Client: The target is early protein GP17 from Picovirinae, and the binder is a nanobody. Residues are numbered sequentially along each chain as shown.
Target sequence: MNNYQLTIKEVLYIIKTSRNYGKKSSAKLHTITVKELITDVLNLKYTIDIILTELNSVDRVKMNNYMLAILEAVEYIEDTQEIISSLSNKDTSAKGLSKLPKPRLVEIFLRLENLMYRIEDILEVTNND
Starting nanobody: EVQLAESGGGLVEPGGSLRLSCAASGRPVSKIASGWGRQAPGKQRELVATISTKGRIMYVDSVKGRFTISRDNAKNTVYLQMNSLKPEDTAVYYCNAVYLSSDDRYRSSWGQGTQVTVSS

In silico complex, binder last:
Amino acid sequence: MNNYQLTIKEVLYIIKTSRNYGKKSSAKLHTITVKELITDVLNLKYTIDIILTELNSVDRVKMNNYMLAILEAVEYIEDTQEIISSLSNKDTSAKGLSKLPKPRLVEIFLRLENLMYRIEDILEVTNND
Amino acid sequence: EVQLAESGGGLVEPGGSLRLSCAASGRPVSKIASGWGRQAPGKQRELVATISTKGRIMYVDSVKGRFTISRDNAKNTVYLQMNSLKPEDTAVYYCNAVYLSSDDRYRSSWGQGTQVTVSS
Repeated sequence: MNNYQLTIKEVLYIIKTSRNYGKKSSAKLHTITVKELITDVLNLKYTIDIILTELNSVDRVKMNNYMLAILEAVEYIEDTQEIISSLSNKDTSAKGLSKLPKPRLVEIFLRLENLMYRIEDILEVTNND
Repeated sequence: EVQLAESGGGLVEPGGSLRLSCAASGRPVSKIASGWGRQAPGKQRELVATISTKGRIMYVDSVKGRFTISRDNAKNTVYLQMNSLKPEDTAVYYCNAVYLSSDDRYRSSWGQGTQVTVSS
């Protein structure tokens, strides 16, 4: 198994074992507390930081069939992190998030949740035989 | 669905130039990540140049400085300009795309290929 296949397998494992995997949360967001929401945002942010580190660890000197998907996933992550940074006034720590109004936290959470889905979807194109 | 059609391959002497075209249909090239791969006889297909959805470009070292990837939104086409061609560039060249389809799922497409032969 080459370096790209190992990285993709590791990232997909991280996604599929995450707390909120496979759940649609939009109805739950009407009842969620700010405390729960901050916890969920921090967990997603941490998971995505790990995923980005794994995807960036791939040797890019030799490009194979999987590299285009990995690069697209990295681009999607970086774009979302830029949006989240703007929405959080450049402070995504627990302290920074606690200063935000609930609607802003909901938007950040939904963007992070969608990002997890998108990373999985992009990387699964590599499973075509 | 994105469909890709390559053209522009041929026989060229070492040091020569060729321009490959990859005509895309189904989505604007400004909304797809694209690349050019090549496959020499008995070898695995490898990407040599990519352009991301946002236009970020990467090359493998063996072609950097000689090959240029670009796209033309008006013609919905991805190009590979190949200069200073060497015999080791001989391969079938394939266009590749990774994109978000209308059914909200990422997809991958490859063209059928165009032969490039660099020989004296």
What do the verdicts on binding rest on?

Consultant: On computation alone. The structures are models, each verdict is a model's estimate of how well the interface holds together, and nothing has been measured.

Client: The first design makes two substitutions, Gly35 to Asn in CDR1 and Arg56 to Ser in CDR2. Do they disrupt the binder's association with the target?

Consultant: Yes, association is predicted to be strongly disrupted, so the starting nanobody remains the working design. There, Gly35 only comes near the target's Leu68, while Arg56 forms salt bridges with the target's Glu75 and Glu78. The variant has no reliable modelled pose, so its new contacts can't be read. Serine has no charge to offer those two acids, which may contribute, but the pair doesn't show which substitution matters more.

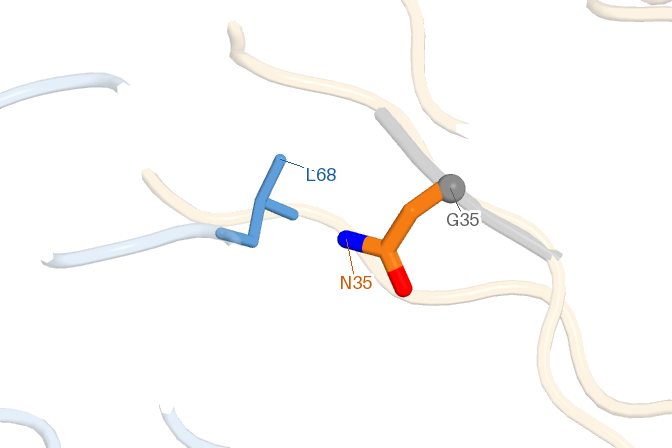
Gly35 to Asn beside the target's Leu68, laid onto the earlier design's pose, with the old side chain gray, the new one orange and the target's residues blue. Here and below, any dashes link polar atoms that lie close in one sampled model; the discussion ignores those that don't recur across predictions.

Client: Next, Val98 to Thr in CDR3. If that were the only difference from the working design, would binding remain the same?

Consultant: No, it is predicted to decrease, and by a large margin. The working design is unchanged. Its Val98 rests against the target's Leu68, a greasy pairing. Threonine is close to valine in size but more polar, and the model finds no trustworthy placement for the variant. Polarity alone seems a thin explanation for so large a drop, and the contacts offer no better one.

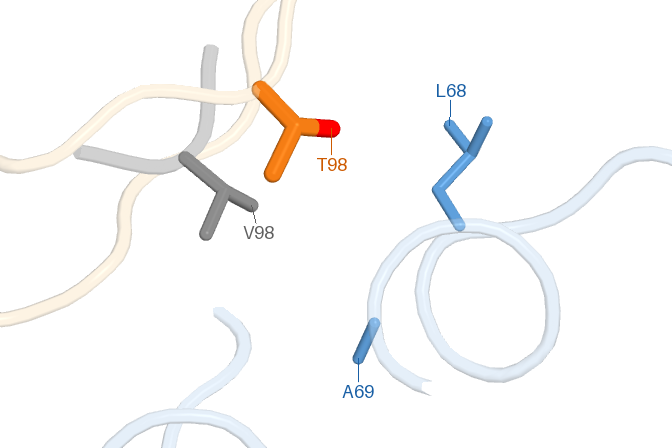
Val98 to Thr, with the target's Leu68 and Ala69.

Client: The third design has four substitutions: Ala33 to Gly in CDR1, Thr53 to Trp in CDR2, and Asp104 to Leu and Ser108 to Lys in CDR3. Any binding penalty?

Consultant: Yes, a large predicted penalty, and the working design stays. Before the change, Ala33 touches the target's Leu68, Thr53 hydrogen-bonds to Glu72, and Ser108 lies against Val125. Asp104 has a salt bridge with the target's Arg118, plus backbone hydrogen bonds to Tyr117 and Arg118. No dependable pose emerges afterwards. Leucine can't replace aspartate's charge opposite Arg118, a likely weakness, though four simultaneous changes leave the blame undivided.

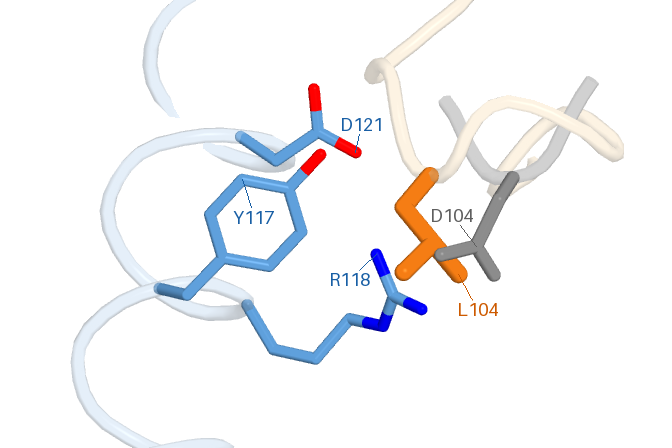
Asp104 to Leu near the target's Tyr117, Arg118 and Asp121, laid onto the earlier design's pose.

Client: Now Ser108 to Gly alone, in CDR3. Does it disrupt association?

Consultant: Yes, association is predicted to be disrupted, plainly though not drastically. The working design keeps Ser108, which packs against the target's Val125. Glycine merely comes close to Asn65, Val125 and Thr126. The whole pose also shifts: Ala33 loses Leu68, and the backbone pairing of the binder's Leu47 moves from the target's Met63 to Val61. Having no side chain, glycine probably gives this edge of the interface too little to hold.

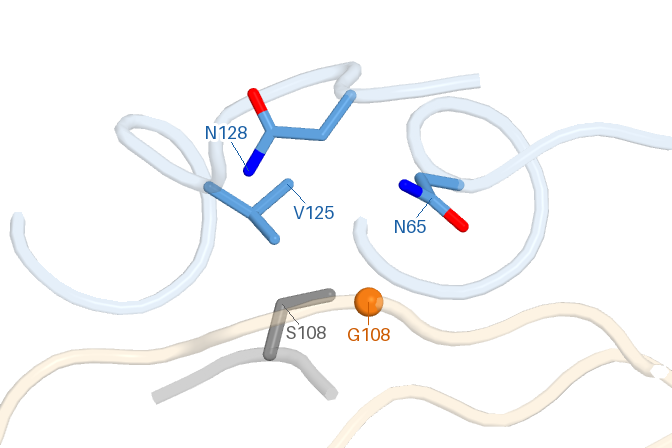
Ser108 to Gly, with the target's Asn65, Val125 and Asn128.

Client: Then two CDR3 substitutions together, Val98 to Pro and Arg107 to Asn. If these were the only differences from the working design, would binding remain the same?

Consultant: No, it is predicted to decrease greatly, so neither is kept. Val98 had its contact with the target's Leu68, whereas Arg107 was only near Val125. The variant can't be placed with confidence. Proline stiffens a backbone, which may not suit this loop, but the pair can't separate that effect from the loss of Arg107.

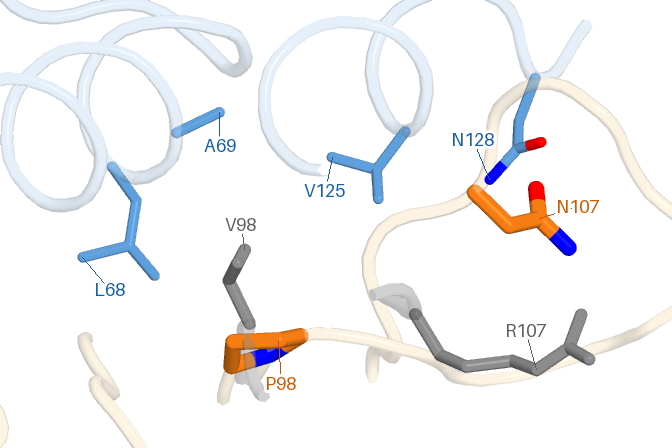
Val98 to Pro and Arg107 to Asn around the target's Leu68, Ala69, Val125 and Asn128, laid onto the earlier design's pose.

Client: Lys54 to Arg in CDR2 with Ser108 to Arg in CDR3. Any binding penalty there?

Consultant: None; the pair is a predicted bonus, and it becomes the working design. Lys54 had a salt bridge with the target's Asp79. Arg54 has them with Glu78, Asp79 and Glu82, and keeps the backbone hydrogen bond to Glu75. At 108, arginine still packs on Val125, and adds a salt bridge with Asp129 and a hydrogen bond to the backbone of Asn65. Leu47 gives up its contacts with Met63. More positive charge facing an acidic surface is the likely reason, but the two substitutions aren't tested apart.

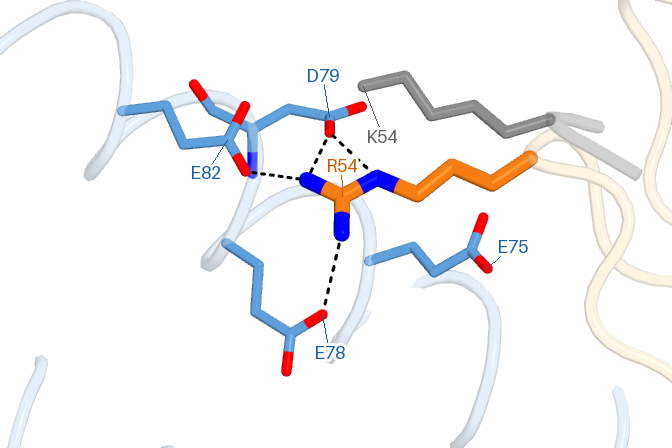
Lys54 to Arg, with the target's Glu75, Glu78, Asp79 and Glu82.

Client: From that working design, Ala97 to Tyr and Tyr106 to Gly, both in CDR3. Do they disrupt association?

Consultant: Yes, association is predicted to be severely disrupted, and the working design stands. Ala97 had only a loose approach to the target's Leu68. Tyr106 was far busier: a hydrogen bond to Glu72, packing on Glu72, Tyr76, Arg118, Asp121 and Ile122, and a backbone hydrogen bond to Asp121. The variant yields no pose worth reading. Glycine removes the entire aromatic side chain, which probably hurts, though the added bulk at 97 could also contribute.

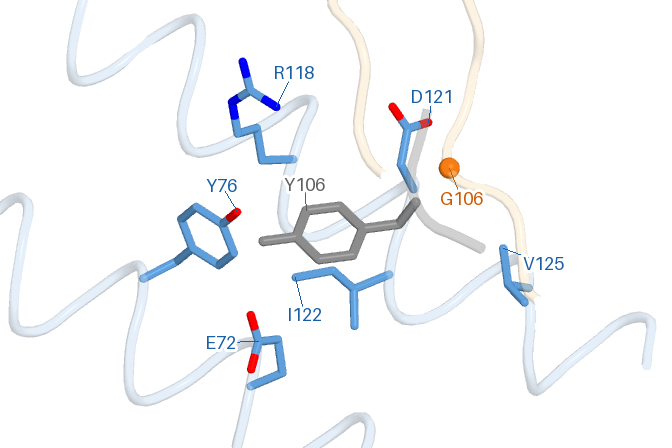
Tyr106 to Gly, with the target's Glu72, Tyr76, Arg118, Asp121, Ile122 and Val125.

Client: A milder pair: Thr53 to Ser in CDR2 and Tyr106 to Phe in CDR3. If these were the only differences, would binding remain the same?

Consultant: No, it is predicted to decrease, by a clear but not extreme amount. The working design holds. Ser53 retains the hydrogen bond to the target's Glu72. Phe106 keeps its backbone hydrogen bond to Asp121 and most of its packing, but loses both the hydrogen bond to Glu72 and the contact there. Val98 loses its touch on Glu72 too. The missing tyrosine hydroxyl is a reasonable suspect, not a proven one, since two residues changed.

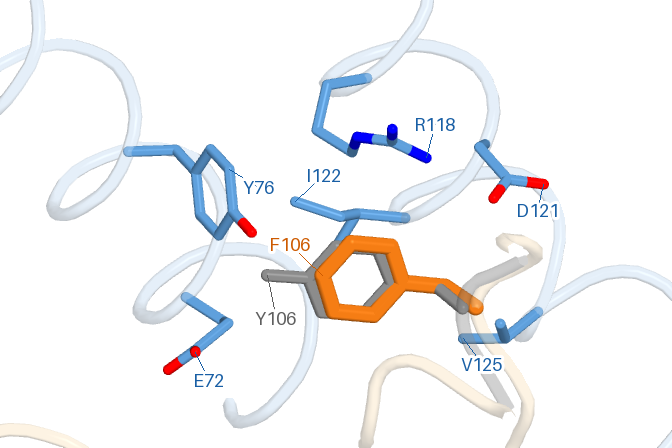
Tyr106 to Phe, with the target's Glu72, Tyr76, Arg118, Asp121, Ile122 and Val125.

Client: Arg54 back to Lys in CDR2, together with Tyr106 to Trp in CDR3. Any binding penalty?

Consultant: Yes, a large predicted one, and the working design keeps both residues. Lys54 is left with a salt bridge to the target's Asp79 alone, without those to Glu78 and Glu82 or the backbone hydrogen bond to Glu75. Trp106 still packs on Glu72, Tyr76, Asp121 and Ile122, yet loses the hydrogen bond to Glu72 and the packing on Arg118. Tryptophan is aromatic but larger than tyrosine, so size may count against it; the share due to Lys54 is unknown.

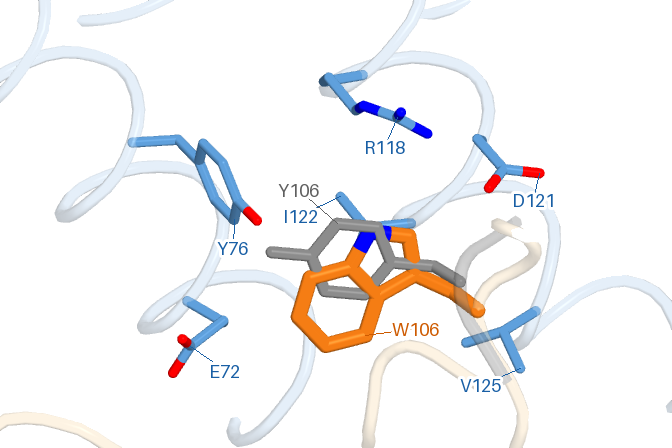
Tyr106 to Trp, with the target's Glu72, Tyr76, Arg118, Asp121, Ile122 and Val125.

Client: Thr53 to Arg, a single substitution in CDR2. Does it disrupt association?

Consultant: No, association is predicted to be promoted, and Arg53 joins the working design. Thr53 made one hydrogen bond, to the target's Glu72. Arg53 forms salt bridges with Glu72 and Asp79, packs on Glu72, and gains a backbone hydrogen bond to Glu75. As the only change, it can take the credit: a long, positive side chain appears to suit this acidic patch better than a short neutral one.

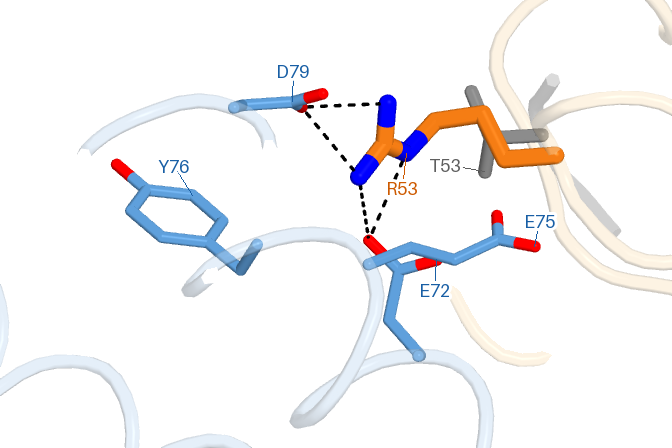
Thr53 to Arg, with the target's Glu72, Glu75, Tyr76 and Asp79.

Client: Met58 to Ile, also in CDR2. If that were the only difference from the working design, would binding remain the same?

Consultant: Yes, it is predicted to remain about the same, so methionine stays for now. Met58 packs on the target's Arg60 and Leu71; Ile58 keeps both and adds Met63. One greasy side chain replaces another, which probably explains why so little changes.

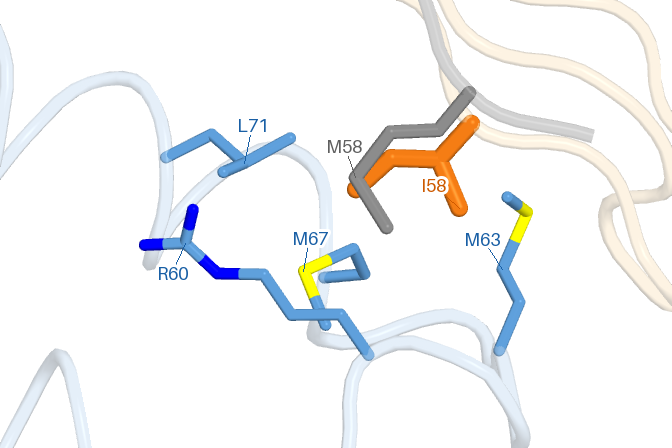
Met58 to Ile, with the target's Arg60, Met63, Met67 and Leu71.

Client: Two in CDR3: Val98 to Ile and Tyr106 to Asp. Any binding penalty?

Consultant: Yes, a heavy predicted penalty, and the working design is unchanged. Ile98 holds on to the target's Leu68 but loses Glu72. Asp106 does find partners, with a salt bridge to Arg118 and a hydrogen bond to Tyr76, yet it gives up the contacts with Glu72 and sits near Asp121, a like charge. That repulsion and the lost aromatic ring plausibly outweigh the new bonds, though the effect of Ile98 isn't separated.

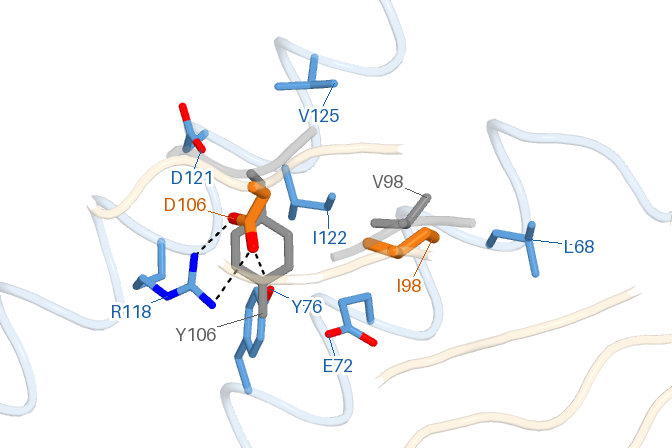
Val98 to Ile and Tyr106 to Asp, with the target's Leu68, Glu72, Tyr76, Arg118, Asp121, Ile122 and Val125.

Client: Four together: Arg53 to Pro and Arg54 to Lys in CDR2, Val98 to Ala and Arg108 to Ser in CDR3. Do they disrupt association?

Consultant: Yes, association is predicted to be badly disrupted, and all four are dropped. In the working design, Arg53 and Arg54 between them form salt bridges with the target's Glu72, Glu78, Asp79 and Glu82; Arg108 has another with Asp129, and Val98 touches Leu68 and Glu72. The variant has no convincing pose. Three arginines go and only one lysine comes in, so lost positive charge is a likely factor, but no single substitution can be blamed.

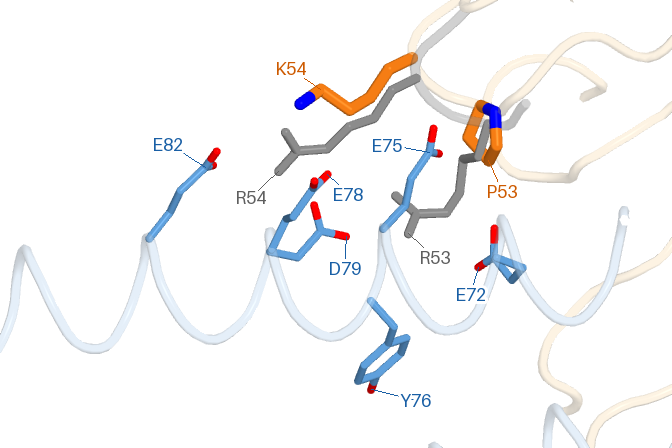
Arg53 to Pro and Arg54 to Lys near the target's Glu72, Glu75, Tyr76, Glu78, Asp79 and Glu82, laid onto the earlier design's pose.

Client: Another four: Ala33 to Ser in CDR1, Met58 to Ile in CDR2, and Val98 to Arg and Arg105 to Lys in CDR3. If these were the only differences, would binding remain the same?

Consultant: No, it is predicted to increase, and this set becomes the working design. Ser33 trades contact with the target's Leu68 for a hydrogen bond to Glu72. Ile58 now packs on Met63 and Met67. Arg98 is only near Leu68 and Glu72, and Lys105 only near Asp121. The new hydrogen bond may help, but the contacts don't settle where the gain comes from. Met58 to Ile was neutral when tried alone.

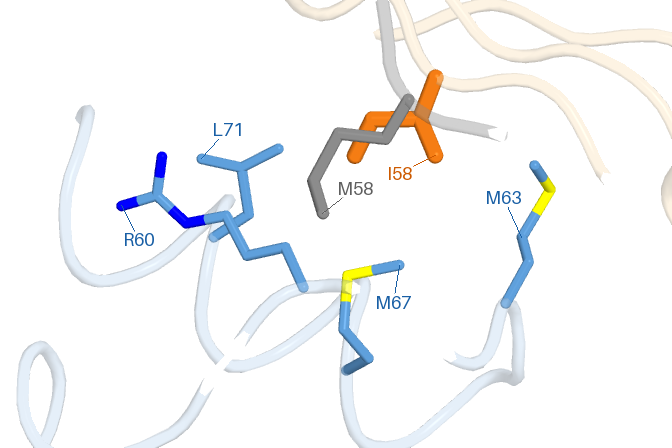
Met58 to Ile, with the target's Arg60, Met63, Met67 and Leu71.

Client: In CDR3, Lys105 back to Arg and Arg108 to Ser. Any binding penalty?

Consultant: Yes, a plain predicted penalty, so the working design keeps Lys105 and Arg108. Arg105 actually gains a salt bridge with the target's Asp121. Ser108, however, has no lasting contact, where Arg108 had a salt bridge with Asp129. Asp104 also loses its packing on Arg118. Serine's lack of charge opposite Asp129 is the likelier weakness, although the pair leaves room for doubt.

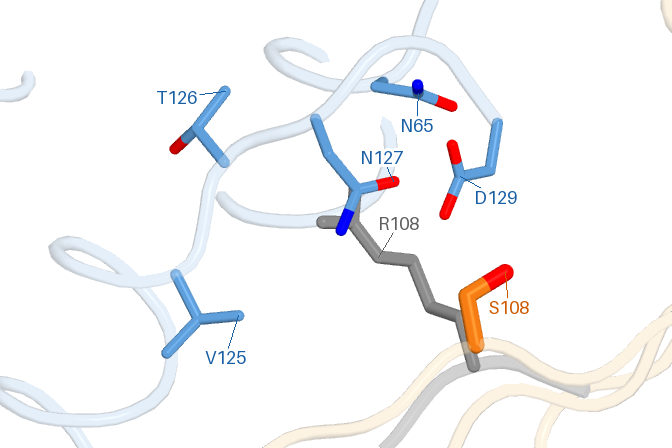
Arg108 to Ser, with the target's Asn65, Val125, Thr126, Asn127 and Asp129.

Client: Four more: Arg53 to Ser and Ile58 to Met in CDR2, Tyr106 to Arg and Arg108 to Gly in CDR3. Do they disrupt association?

Consultant: Yes, association is predicted to be strongly disrupted, and the working design stands. Ser53 makes no stable contact, losing the salt bridges with the target's Glu72 and Asp79. Gly108 loses the one with Asp129. Arg106 gains a salt bridge with Glu72, but lies near Arg118, a like charge, and drops the backbone hydrogen bond to Asp121. The pose moves as well. Lost charge pairs and that repulsion probably both count, in proportions the set can't reveal.

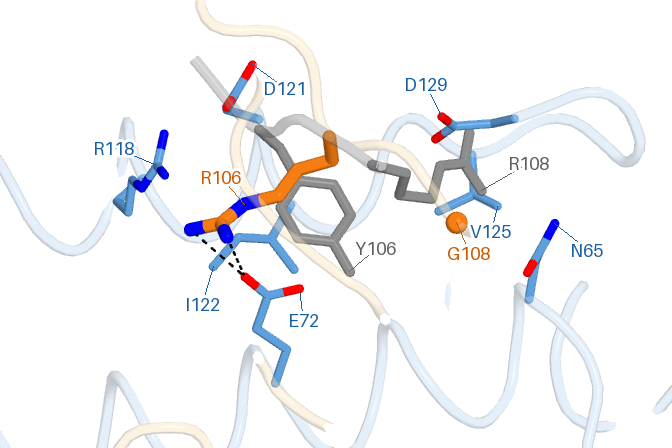
Tyr106 to Arg and Arg108 to Gly, with the target's Asn65, Glu72, Arg118, Asp121, Ile122, Val125 and Asp129.

Client: Tyr106 to Leu in CDR3, by itself. If that were the only difference from the working design, would binding remain the same?

Consultant: No, it is predicted to decrease, plainly rather than drastically, so tyrosine stays. In the present pose, Tyr106 packs on the target's Glu72, Ile122 and Val125, and its backbone hydrogen-bonds to Asp121. Leu106 only skims Glu72 and Ile122, and the backbone bond is gone. Nearby, Arg108 swaps its salt bridge with Asp129 for a hydrogen bond to Asn65. Leucine is greasy but smaller and not aromatic, which suggests that greasiness alone isn't enough here.

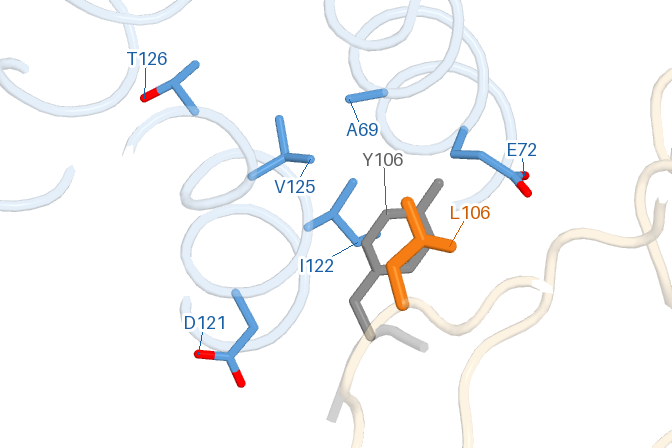
Tyr106 to Leu, with the target's Ala69, Glu72, Asp121, Ile122, Val125 and Thr126.

Client: And Arg53 to Pro, Arg54 to Lys and Ile58 to Met in CDR2, with Lys105 to Arg in CDR3. Any binding penalty?

Consultant: Yes, a large predicted penalty, and none of the four is adopted. Pro53 only approaches the target's Glu75, while Lys54 keeps a salt bridge with Asp79 but not with Glu78 or Glu82. Met58 still packs on Met67 and Leu71, and Arg105 merely comes near Asp121. The pose shifts, and Leu100 loses Tyr76 and Ile122. Weaker charge pairing in CDR2 is the likely main cause, though the set doesn't isolate it.

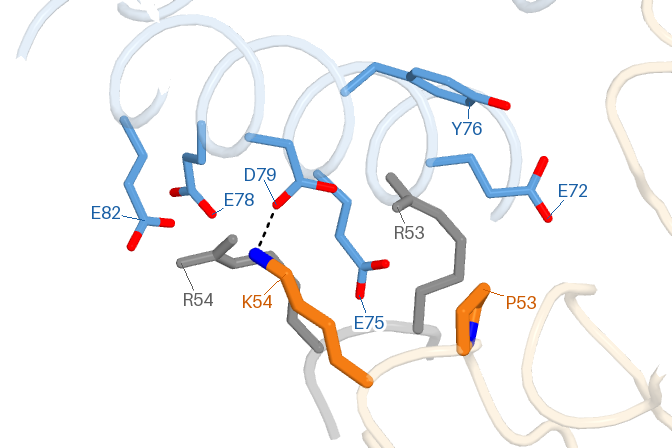
Arg53 to Pro and Arg54 to Lys, with the target's Glu72, Glu75, Tyr76, Glu78, Asp79 and Glu82.

Client: So which design comes out best overall?

Consultant: The one carrying Ser33, Arg53, Arg54, Ile58, Arg98, Lys105 and Arg108. It is predicted to bind far better than the starting nanobody, with a confident modelled interface.
Best design: EVQLAESGGGLVEPGGSLRLSCAASGRPVSKISSGWGRQAPGKQRELVATISRRGRIIYVDSVKGRFTISRDNAKNTVYLQMNSLKPEDTAVYYCNARYLSSDDKYRRSWGQGTQVTVSS

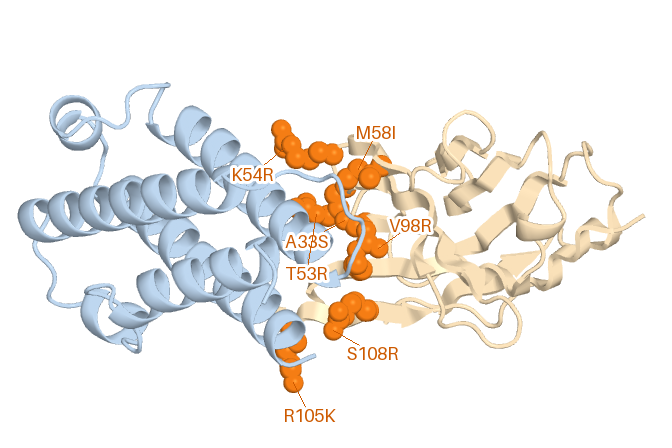
The whole final complex, with the target pale blue, the binder pale orange, and the side chains that differ from the start shown as orange spheres.

Client: What does this target want from a binder, then?

Consultant: Above all, the predictions favor positive charge in CDR2. The target presents Glu72, Glu75, Glu78, Asp79 and Glu82 there, and Arg53, Arg54 and Arg56 answer them. The case is firmest for Arg53, which helped on its own. Arg54 rose with a partner, and going back to lysine featured only in losing sets; Arg56 was tested only in a losing pair.

In CDR3, they favor tyrosine at 106. Leucine alone did worse, and glycine, phenylalanine, tryptophan, aspartate and arginine all sat in losing combinations. Arginine suits 108, where it reaches Asp129; glycine alone was worse there, and serine fell short in company. Asp104 is worth keeping opposite the target's Arg118, though its only replacement, leucine, came in a losing set.

Position 58 needs a greasy side chain against the target's Met63, Met67 or Leu71, and methionine and isoleucine look interchangeable. Position 98 is harder to read: threonine alone cost a great deal, yet arginine was accepted within a winning set. Serine at 33 and lysine at 105 came in with that same set, so their own value is open.

What to avoid, on these predictions, is trading the CDR2 arginines for short, neutral or rigid residues, stripping 106 of its aromatic ring, or placing a charge there, close to both Asp121 and Arg118.